# Reading a minibinder's interface with a CheB-type methylesterase

The surface this binder covers is largely loops, with nonpolar patches flanked by charged side chains. It belongs to the CheB-type methylesterase domain of protein-glutamate methylesterase/protein-glutamine glutaminase 1 from Albidiferax ferrireducens.

Target: RVSTEKLICIGASTGGTEAIKEILTRLPADSPGIVITQHMPPGFTTSFAARLNSLCQIAVQEAVNGERILPGHAYIAPGGKQFRVSRSGANYVALVEDGELVNRHKPSVEVLFKSVASVVGRNAYGVMLTGMGNDGAKAMREMKDAGSYNFVQDEASCIVFGMPREAILHGAADEVLPLTAIAPALIAKLSSA

Starting binder, 91 residues: SEEERRRYRELYEKGRKILEEAGKLKTKEEKEAGIKRLLEAAKEFKELDEDDVKNILAEIVNEMTIEDPDYEELMEIFLELADEFFAKWNQ

Computed backbone of the complex, before any changes:
């Protein structure tokens, strides 16, 4: 079976935990499944997920290898692992494995977004948030080419305008928005889909 | 808010500078003093959410370890010291 479910993917680095909190706390309980890679060391992602779970209408957890990516749930890449979206029948499934550094990161946004481009395509909504470097920018363009719709945090609201700037330079952005406008824009886009 | 955005950027710039200096120190004890200076400097930002401050500091340390593996010892020290420090954040 082929999944027609929508999926949101989010990539971030420095300043990202606060930025992710801003978005997720504004999302309704019936949001699509959400997959997140924040550049973060081992030992921080468990508490980050637990904190978000306590603040949000959606459920938030660290991604566990082999679990279905459910609507109304967000899955955060564990520090020290690579996180991909895969398919099992009609379901999107988390693939969480050890692996090599990509763009010097584990987890890497590039790894996640590339899998979303391949597996989810036009059912995906991408979000690139504050962070140093360029991780994920190329794969976010691959998502756009596959029909995904992408939001990128604007310079004025970023703590570090690196990864969003690179995403824009690669032509990956459909909309460039201040942080506080991204959740409303996601909701509006999903409603019109 | 716009003011919070400015304060988070100030925390980033200040923390980044402190960690760059600490990473050049030779002994573990000197690097620990550097991390302690970072944590003390964070007290200038007490109007910001405690978890956000802690996470931003962790993100800065992580960013630096990616740029130069010589900073990996700072991450270990940060993890050792941060929980105790932030347990006292509101005292």
């Amino acid at each position: 079976r082929v999944s027609t479910e929508k999926l949101i993917c989010i990539g971030a680095s420095t300043g990202g935990t606060e930025a992710i909190k801003e978005i997720l706390t504004r999302l309704p309980a019936d949001s699509p499944g959400i997959v997140i890679t924040q550049h973060m060391p081992p030992g921080f992602t468990t508490s980050f997920a637990a904190r978000l779970n306590s603040l949000c209408q959606i459920a938030v957890q660290e991604a566990v290898n082999g679990e279905r990516i459910l609507p109304g749930h967000a899955y955060i890449a564990p520090g020290g692992k690579q996180f991909r979206v895969s398919r099992s029948g009609a379901n999107y499934v988390a693939l969480v494995e050890d692996g090599e550094l990509v763009n010097r990161h584990k987890p890497s946004v590039e790894v996640l977004f590339k899998s979303v481009a391949s597996v989810v395509g036009r059912n995906a909504y991408g979000v690139m948030l504050t962070g140093m470097g360029n991780d994920g920018a190329k794969a976010m363009r691959e998502m756009k080419d596959a029909g995904s719709y992408n939001f990128v945090q604007d310079e004025a609201s970023c703590i570090v305008f690196g990864m969003p700037r690179e995403a824009i330079l690669h032509g990956a952005a459909d909309e460039v928005l201040p942080l506080t406008a991204i959740a409303p824009a996601l909701i509006a886009k999903l409603s019109s889909a | 808010s716009e003011e919070e955005r400015r304060r988070y950027r100030e925390l980033y710039e200040k923390g980044r500078k402190i960690l760059e200096e600490a990473g050049k120190l030779k002994t573990k004890e000197e690097k620990e003093a550097g991390i302690k200076r970072l944590l003390e400097a964070a007290k200038e930002f007490k109007e910001l959410d405690e978890d956000d401050v802690k996470n931003i500091l962790a993100e800065i340390v992580n960013e630096m370890t990616i740029e130069d593996p010589d900073y990996e010892e700072l991450m270990e020290i940060f993890l050792e010291l941060a929980d105790e420090f932030f347990a006292k954040w509101n005292q």

All structures and changes in binding described here are computational predictions, not laboratory observations. Mutations are always in the binder, and each variant is built on and compared with the best design so far.

## The charged flank and the nonpolar patches

Problem: Binder Gly34 has no steady target contact, while Asp52 rests against target Glu18 and forms a salt bridge with target Lys21. What follows from alanine in place of both?

Solution: The variant is computed to be unfavorable and is dropped. Ala34 makes no steady contact, and Ala52 still meets target Glu18 but cannot bridge. The lost charge pair may be the cost, though neither mutation is tested alone.

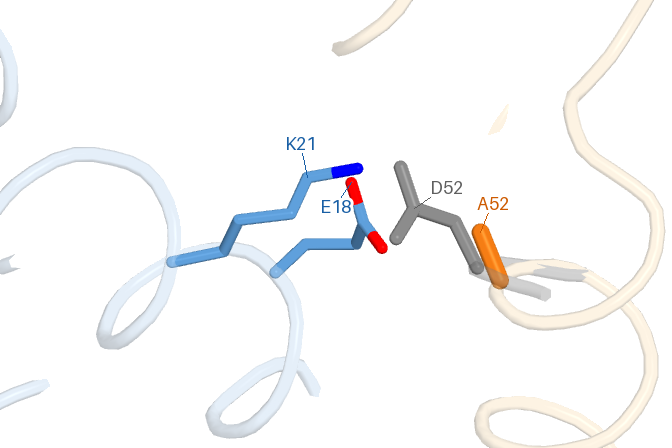
Alanine (orange) in place of Asp52 (gray), with target Glu18 and Lys21 (blue). Each close-up shows one of several predicted models, with close polar atoms joined by dashes; the text follows the consensus of the predictions, so the two can differ.

Problem: Binder Arg5 pairs with target Glu18 and touches target Ser157; Met75 meets target Pro41. What about leucine in place of Arg5 and threonine in place of Met75?

Solution: The computed effect is neutral, so the start stays. Leu5 lies against target Ser157 and Ile159, and Thr75 still reaches target Pro41. Nonpolar contact may offset the lost salt bridge.

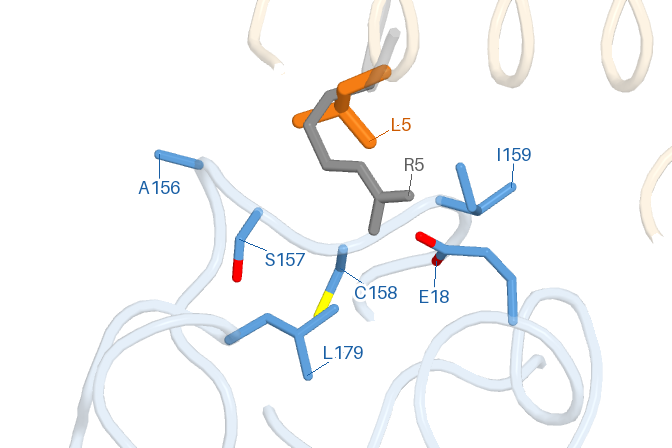
Leucine in place of Arg5, with target Glu18, Ser157 and Ile159.

Problem: Binder Val61 lacks a steady contact, and Leu79 leans on target Phe44. How do phenylalanine in place of Val61 and lysine in place of Leu79 fare?

Solution: Together they are computed to be favorable, and both carry forward. Phe61 grazes target Pro41, while Lys79 keeps the contact with target Phe44, plausibly through its hydrocarbon stem. These small changes do not clearly explain the gain.

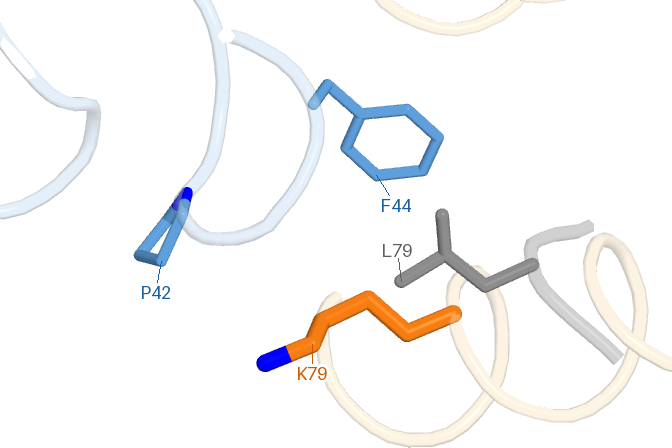
Lysine in place of Leu79, with target Pro42 and Phe44.

Problem: Binder Asp52 now bridges to target Lys21 and Arg51 but sits near negatively charged target Glu18; Met75 touches target Pro42. What comes of alanine in place of Asp52 and valine in place of Met75?

Solution: This variant is computed to be favorable and becomes the best design so far. Ala52 only brushes target Glu18, and Val75 covers target Pro41 and Pro42. Less repulsion and better packing may both help. Given its earlier showing, Ala52's value seems to depend on the accompanying mutations.

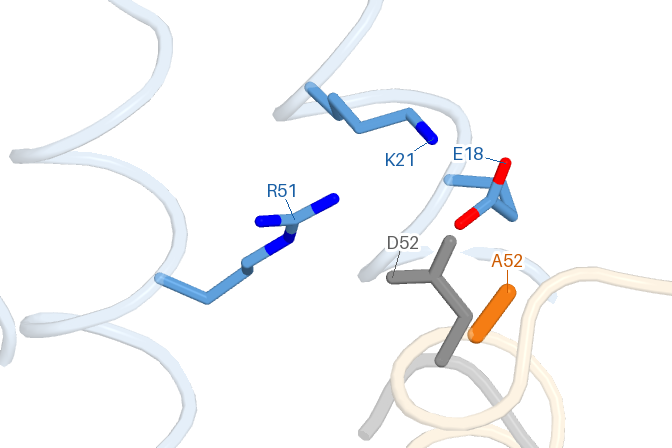
Alanine in place of Asp52, with target Glu18, Lys21 and Arg51.

## Helix 1 and the start of helix 3

Problem: Binder Arg5 now has no steady contact, and Asp51 pairs with target Arg51. Does leucine in place of Arg5, with glutamate in place of Asp51, matter?

Solution: The pair is computed to be neutral and is set aside. Leu5 meets target Ser157 and Ile159, and Glu51 preserves the salt bridge, suggesting that either acid serves.

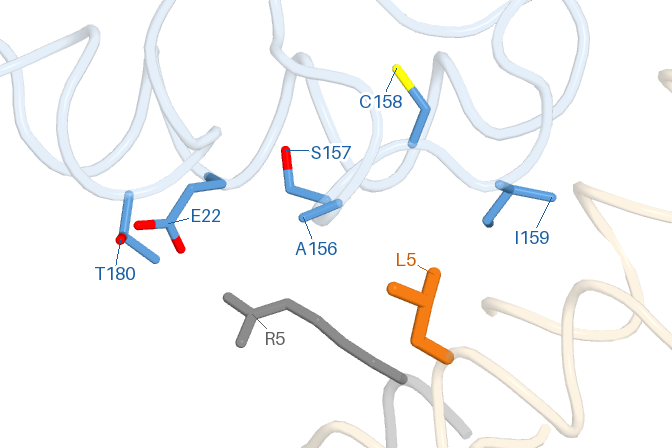
Leucine in place of Arg5, with target Ser157 and Ile159.

Problem: Binder Tyr8 lies against target Glu18. What if lysine in place of Tyr8 accompanies leucine in place of the unengaged Arg5?

Solution: Predicted binding is about the same, and neither is kept. Leu5 touches target Ser157; Lys8 bridges to target Glu18 and touches target Ile159. The new charge pair may only repay the cost of shedding water.

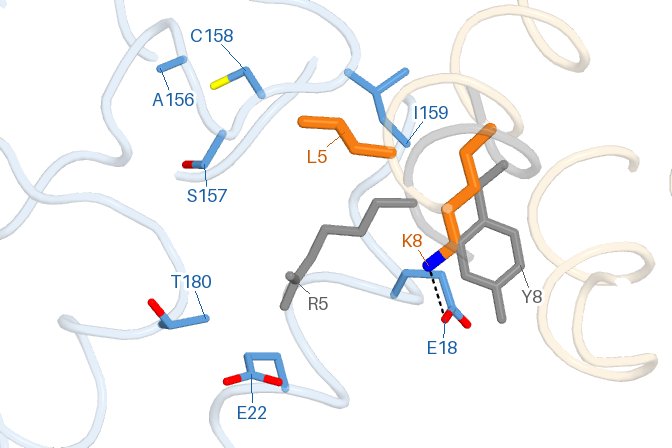
Leucine in place of Arg5 and lysine in place of Tyr8, with target Glu18, Ser157 and Ile159.

Problem: And lysine in place of Tyr8, beside target Glu18, with glutamate in place of Asp51, the partner of target Arg51?

Solution: Computed to be neutral, this variant is left behind. Lys8 pairs with target Glu18 but approaches positive target Lys21, while Glu51 loses its bridge and skims target Ser47. Gains and losses may cancel.

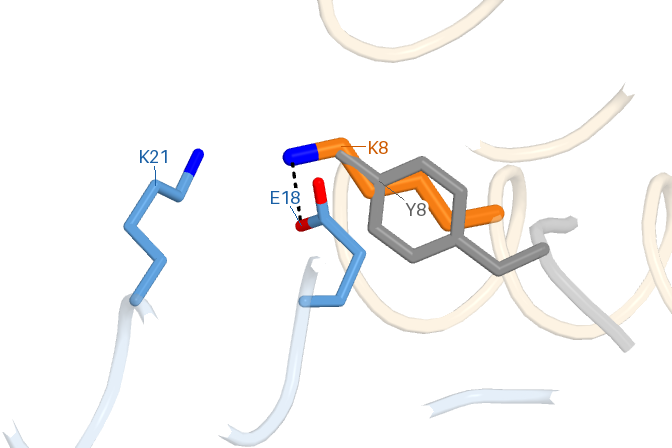
Lysine in place of Tyr8, with target Glu18 and Lys21.

## Around target Thr14 and Phe44

Problem: Binder Tyr12 touches target Thr14, Gly15 and Ile159, hydrogen bonding to the glycine's backbone. Glu59 hydrogen bonds to target Gly15 and Thr17. What do tryptophan in place of Tyr12 and leucine in place of Glu59 do?

Solution: They are computed to be neutral and are not retained. Trp12 meets target Thr14, Met132 and Val160; Leu59 meets target Ser13, Thr14 and His39. New packing may compensate for the lost hydrogen bonds.

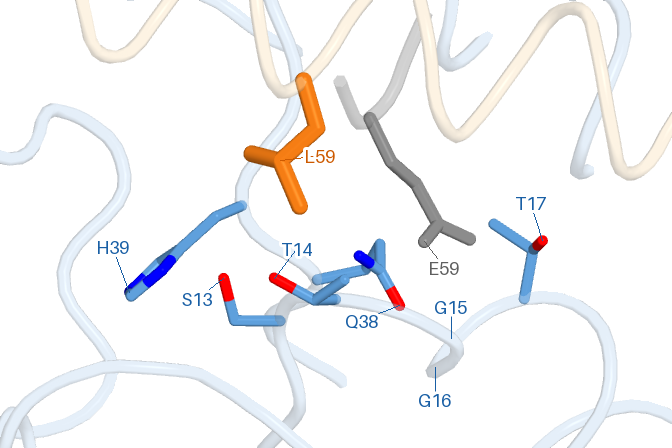
Leucine in place of Glu59, with target Ser13, Thr14, Gly15, Thr17 and His39.

Problem: Binder Glu63 hydrogen bonds to target Thr14 and touches target Met132. What of tyrosine in place of Glu63, with asparagine in place of Tyr12, which also contacts that threonine?

Solution: The prediction hardly moves, so both are dropped. Asn12 retains only target Thr14. Tyr63 keeps target Met132 and makes a backbone hydrogen bond to target Arg104, perhaps balancing the losses.

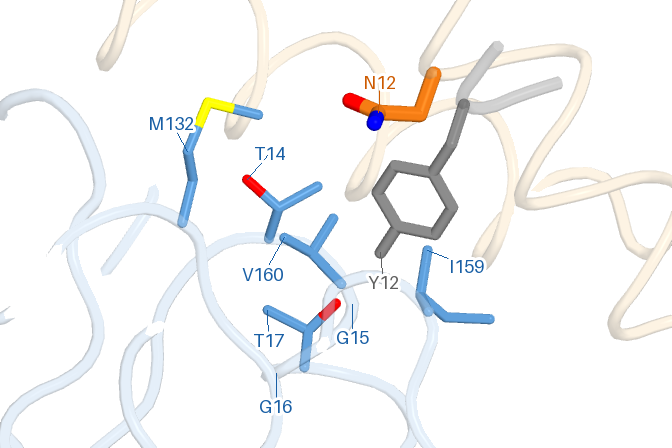
Asparagine in place of Tyr12, with target Thr14, Gly15 and Ile159.

Problem: Binder Tyr8 contacts target Glu18, and Phe78 contacts target Phe44. How do arginine in place of Tyr8 and isoleucine in place of Phe78 compare?

Solution: The exchange is computed to be neutral and is not adopted. Each new side chain keeps the same partner, so neither aromatic ring appears essential.

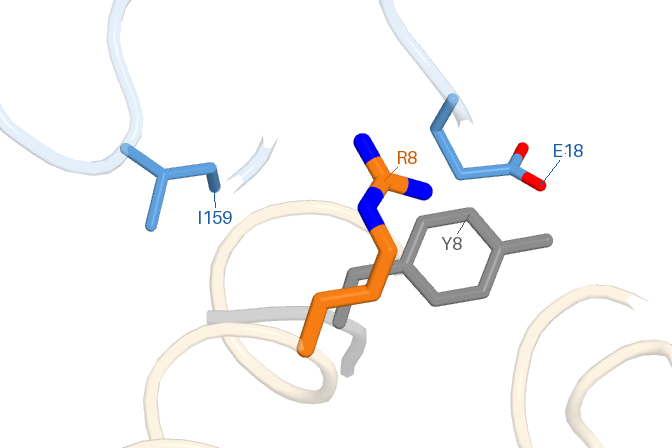
Arginine in place of Tyr8, with target Glu18 and Ile159.

Problem: Binder Asp51 bridges to target Arg51, and Ile56 just reaches target Thr17. What results from glutamate in place of Asp51 and leucine in place of Ile56?

Solution: The variant is computed to be slightly favorable, and both mutations carry forward. Glu51 holds the bridge, and Leu56 brushes target Thr14 and Gly15. Subtle repacking is possible, but the contacts offer no clear explanation.

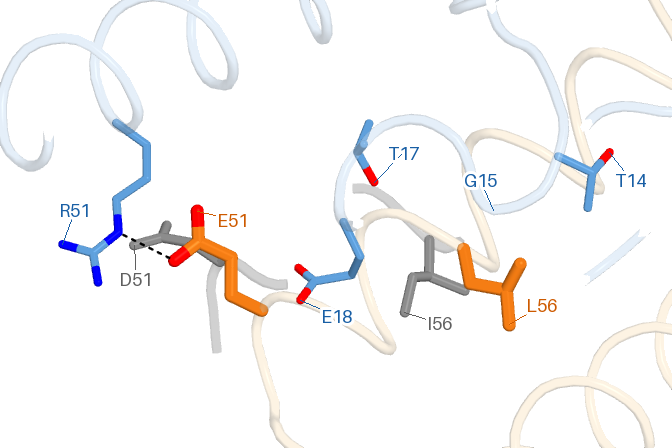
Glutamate in place of Asp51 and leucine in place of Ile56, with target Thr14, Gly15, Thr17 and Arg51.

## The binder's loops and helix 1

Problem: In the loop after helix 3, Ile66 touches target Leu101 and Glu67 pairs with target Arg104. What happens with tyrosine in place of Ile66 and leucine in place of Glu67?

Solution: The computed outcome is neutral, leaving the best design so far unchanged. Tyr66 spreads across target Arg104, His105, Met132 and Gly133, while Leu67 has no steady partner. Broader packing may merely replace the salt bridge.

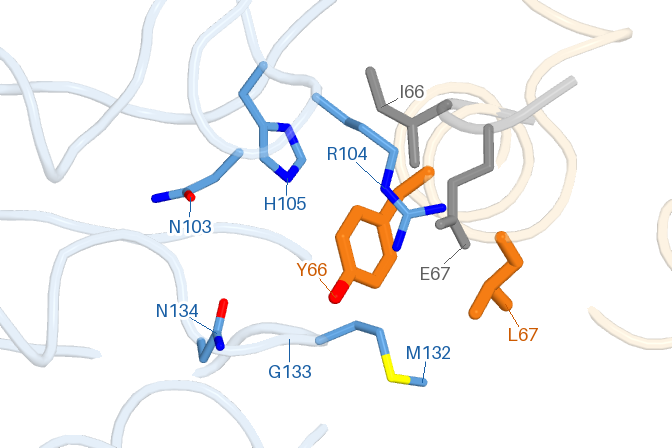
Tyrosine in place of Ile66 and leucine in place of Glu67, with target Arg104, His105 and Met132, the old binder overlaid on the new pose.

Problem: Binder Tyr12 now covers target Thr14, Met132 and Val160, and Ile66 meets target Leu101. What about leucine in place of Tyr12 and proline in place of Ile66?

Solution: This too is computed to be neutral and is not kept. Leu12 touches only target Thr14, and Pro66 meets target Arg104. A new salt bridge from binder Glu63 to that arginine may compensate.

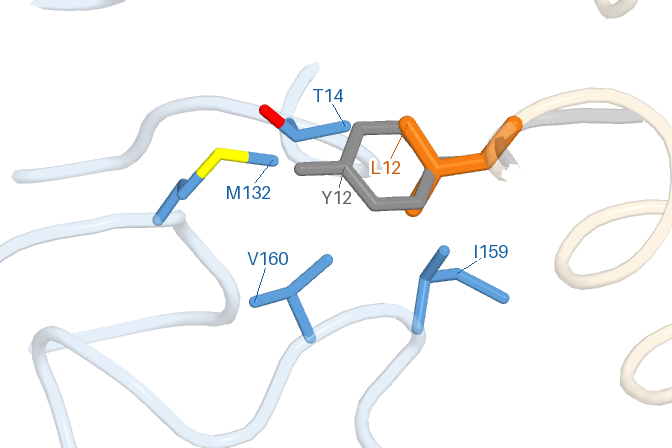
Leucine in place of Tyr12, with target Thr14, Met132 and Val160.

Problem: Binder Tyr8 now grazes target Ile159, and loop residue Glu47 has no steady contact. What do lysine in place of Tyr8 and aspartate in place of Glu47 bring?

Solution: Predicted binding is essentially unchanged, and neither stays. Lys8 rests on target Ile159 and Asp47 remains unengaged, suggesting that little depends on these side chains.

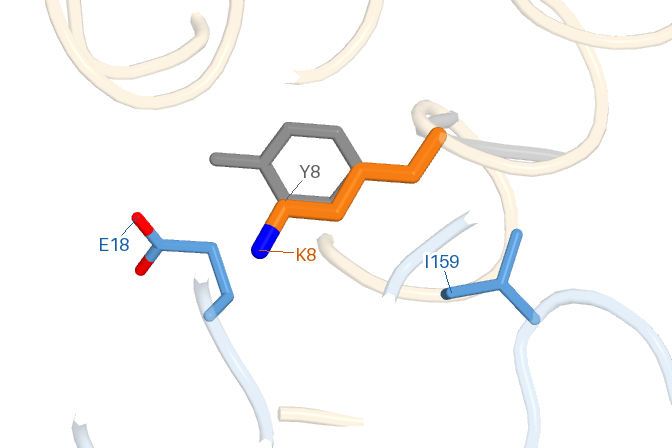
Lysine in place of Tyr8, with target Glu18 and Ile159.

## The whole interface

The best design overall carries Glu51, Ala52, Leu56, Phe61, Val75 and Lys79, and is computed to be far more favorable than the start, with a confidently predicted interface.

Final binder: SEEERRRYRELYEKGRKILEEAGKLKTKEEKEAGIKRLLEAAKEFKELDEEAVKNLLAEIFNEMTIEDPDYEELVEIFKELADEFFAKWNQ

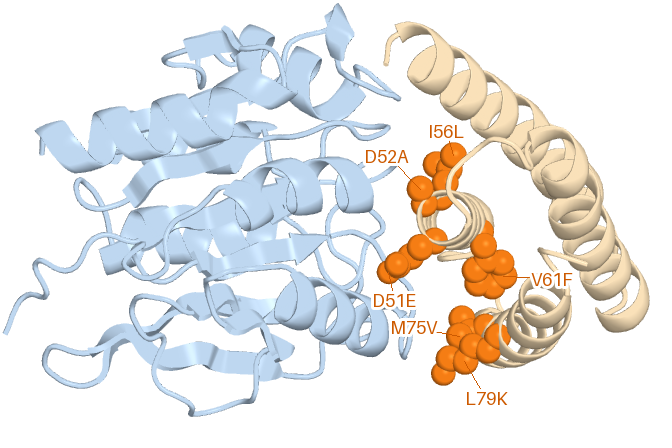
The final complex, with the target pale blue, the binder pale orange and side chains that differ from the start as orange spheres.

The predictions favor nonpolar cover for target Pro41, Pro42 and Phe44, supplied by binder Ala58, Phe61, Tyr71, Val75, Phe78 and probably the stem of Lys79. They also favor a design with an acid at binder position 51 facing target Arg51 and a small, uncharged residue at 52 beside target Glu18, although that alanine's showing depends on context. Every gain comes from paired mutations, so none earns credit alone.

Binder Glu59 and Glu63 hydrogen bond around target Thr14, Arg5 and Arg9 reach the backbone around target Ala156, and Glu67 pairs with target Arg104. Binder positions 5, 8, 12 and 66 tolerate varied side chains. Avoid counting on an added salt bridge at position 8, or on trading polar contacts for nonpolar ones at 59 or 67: variants that do so bring no predicted gain.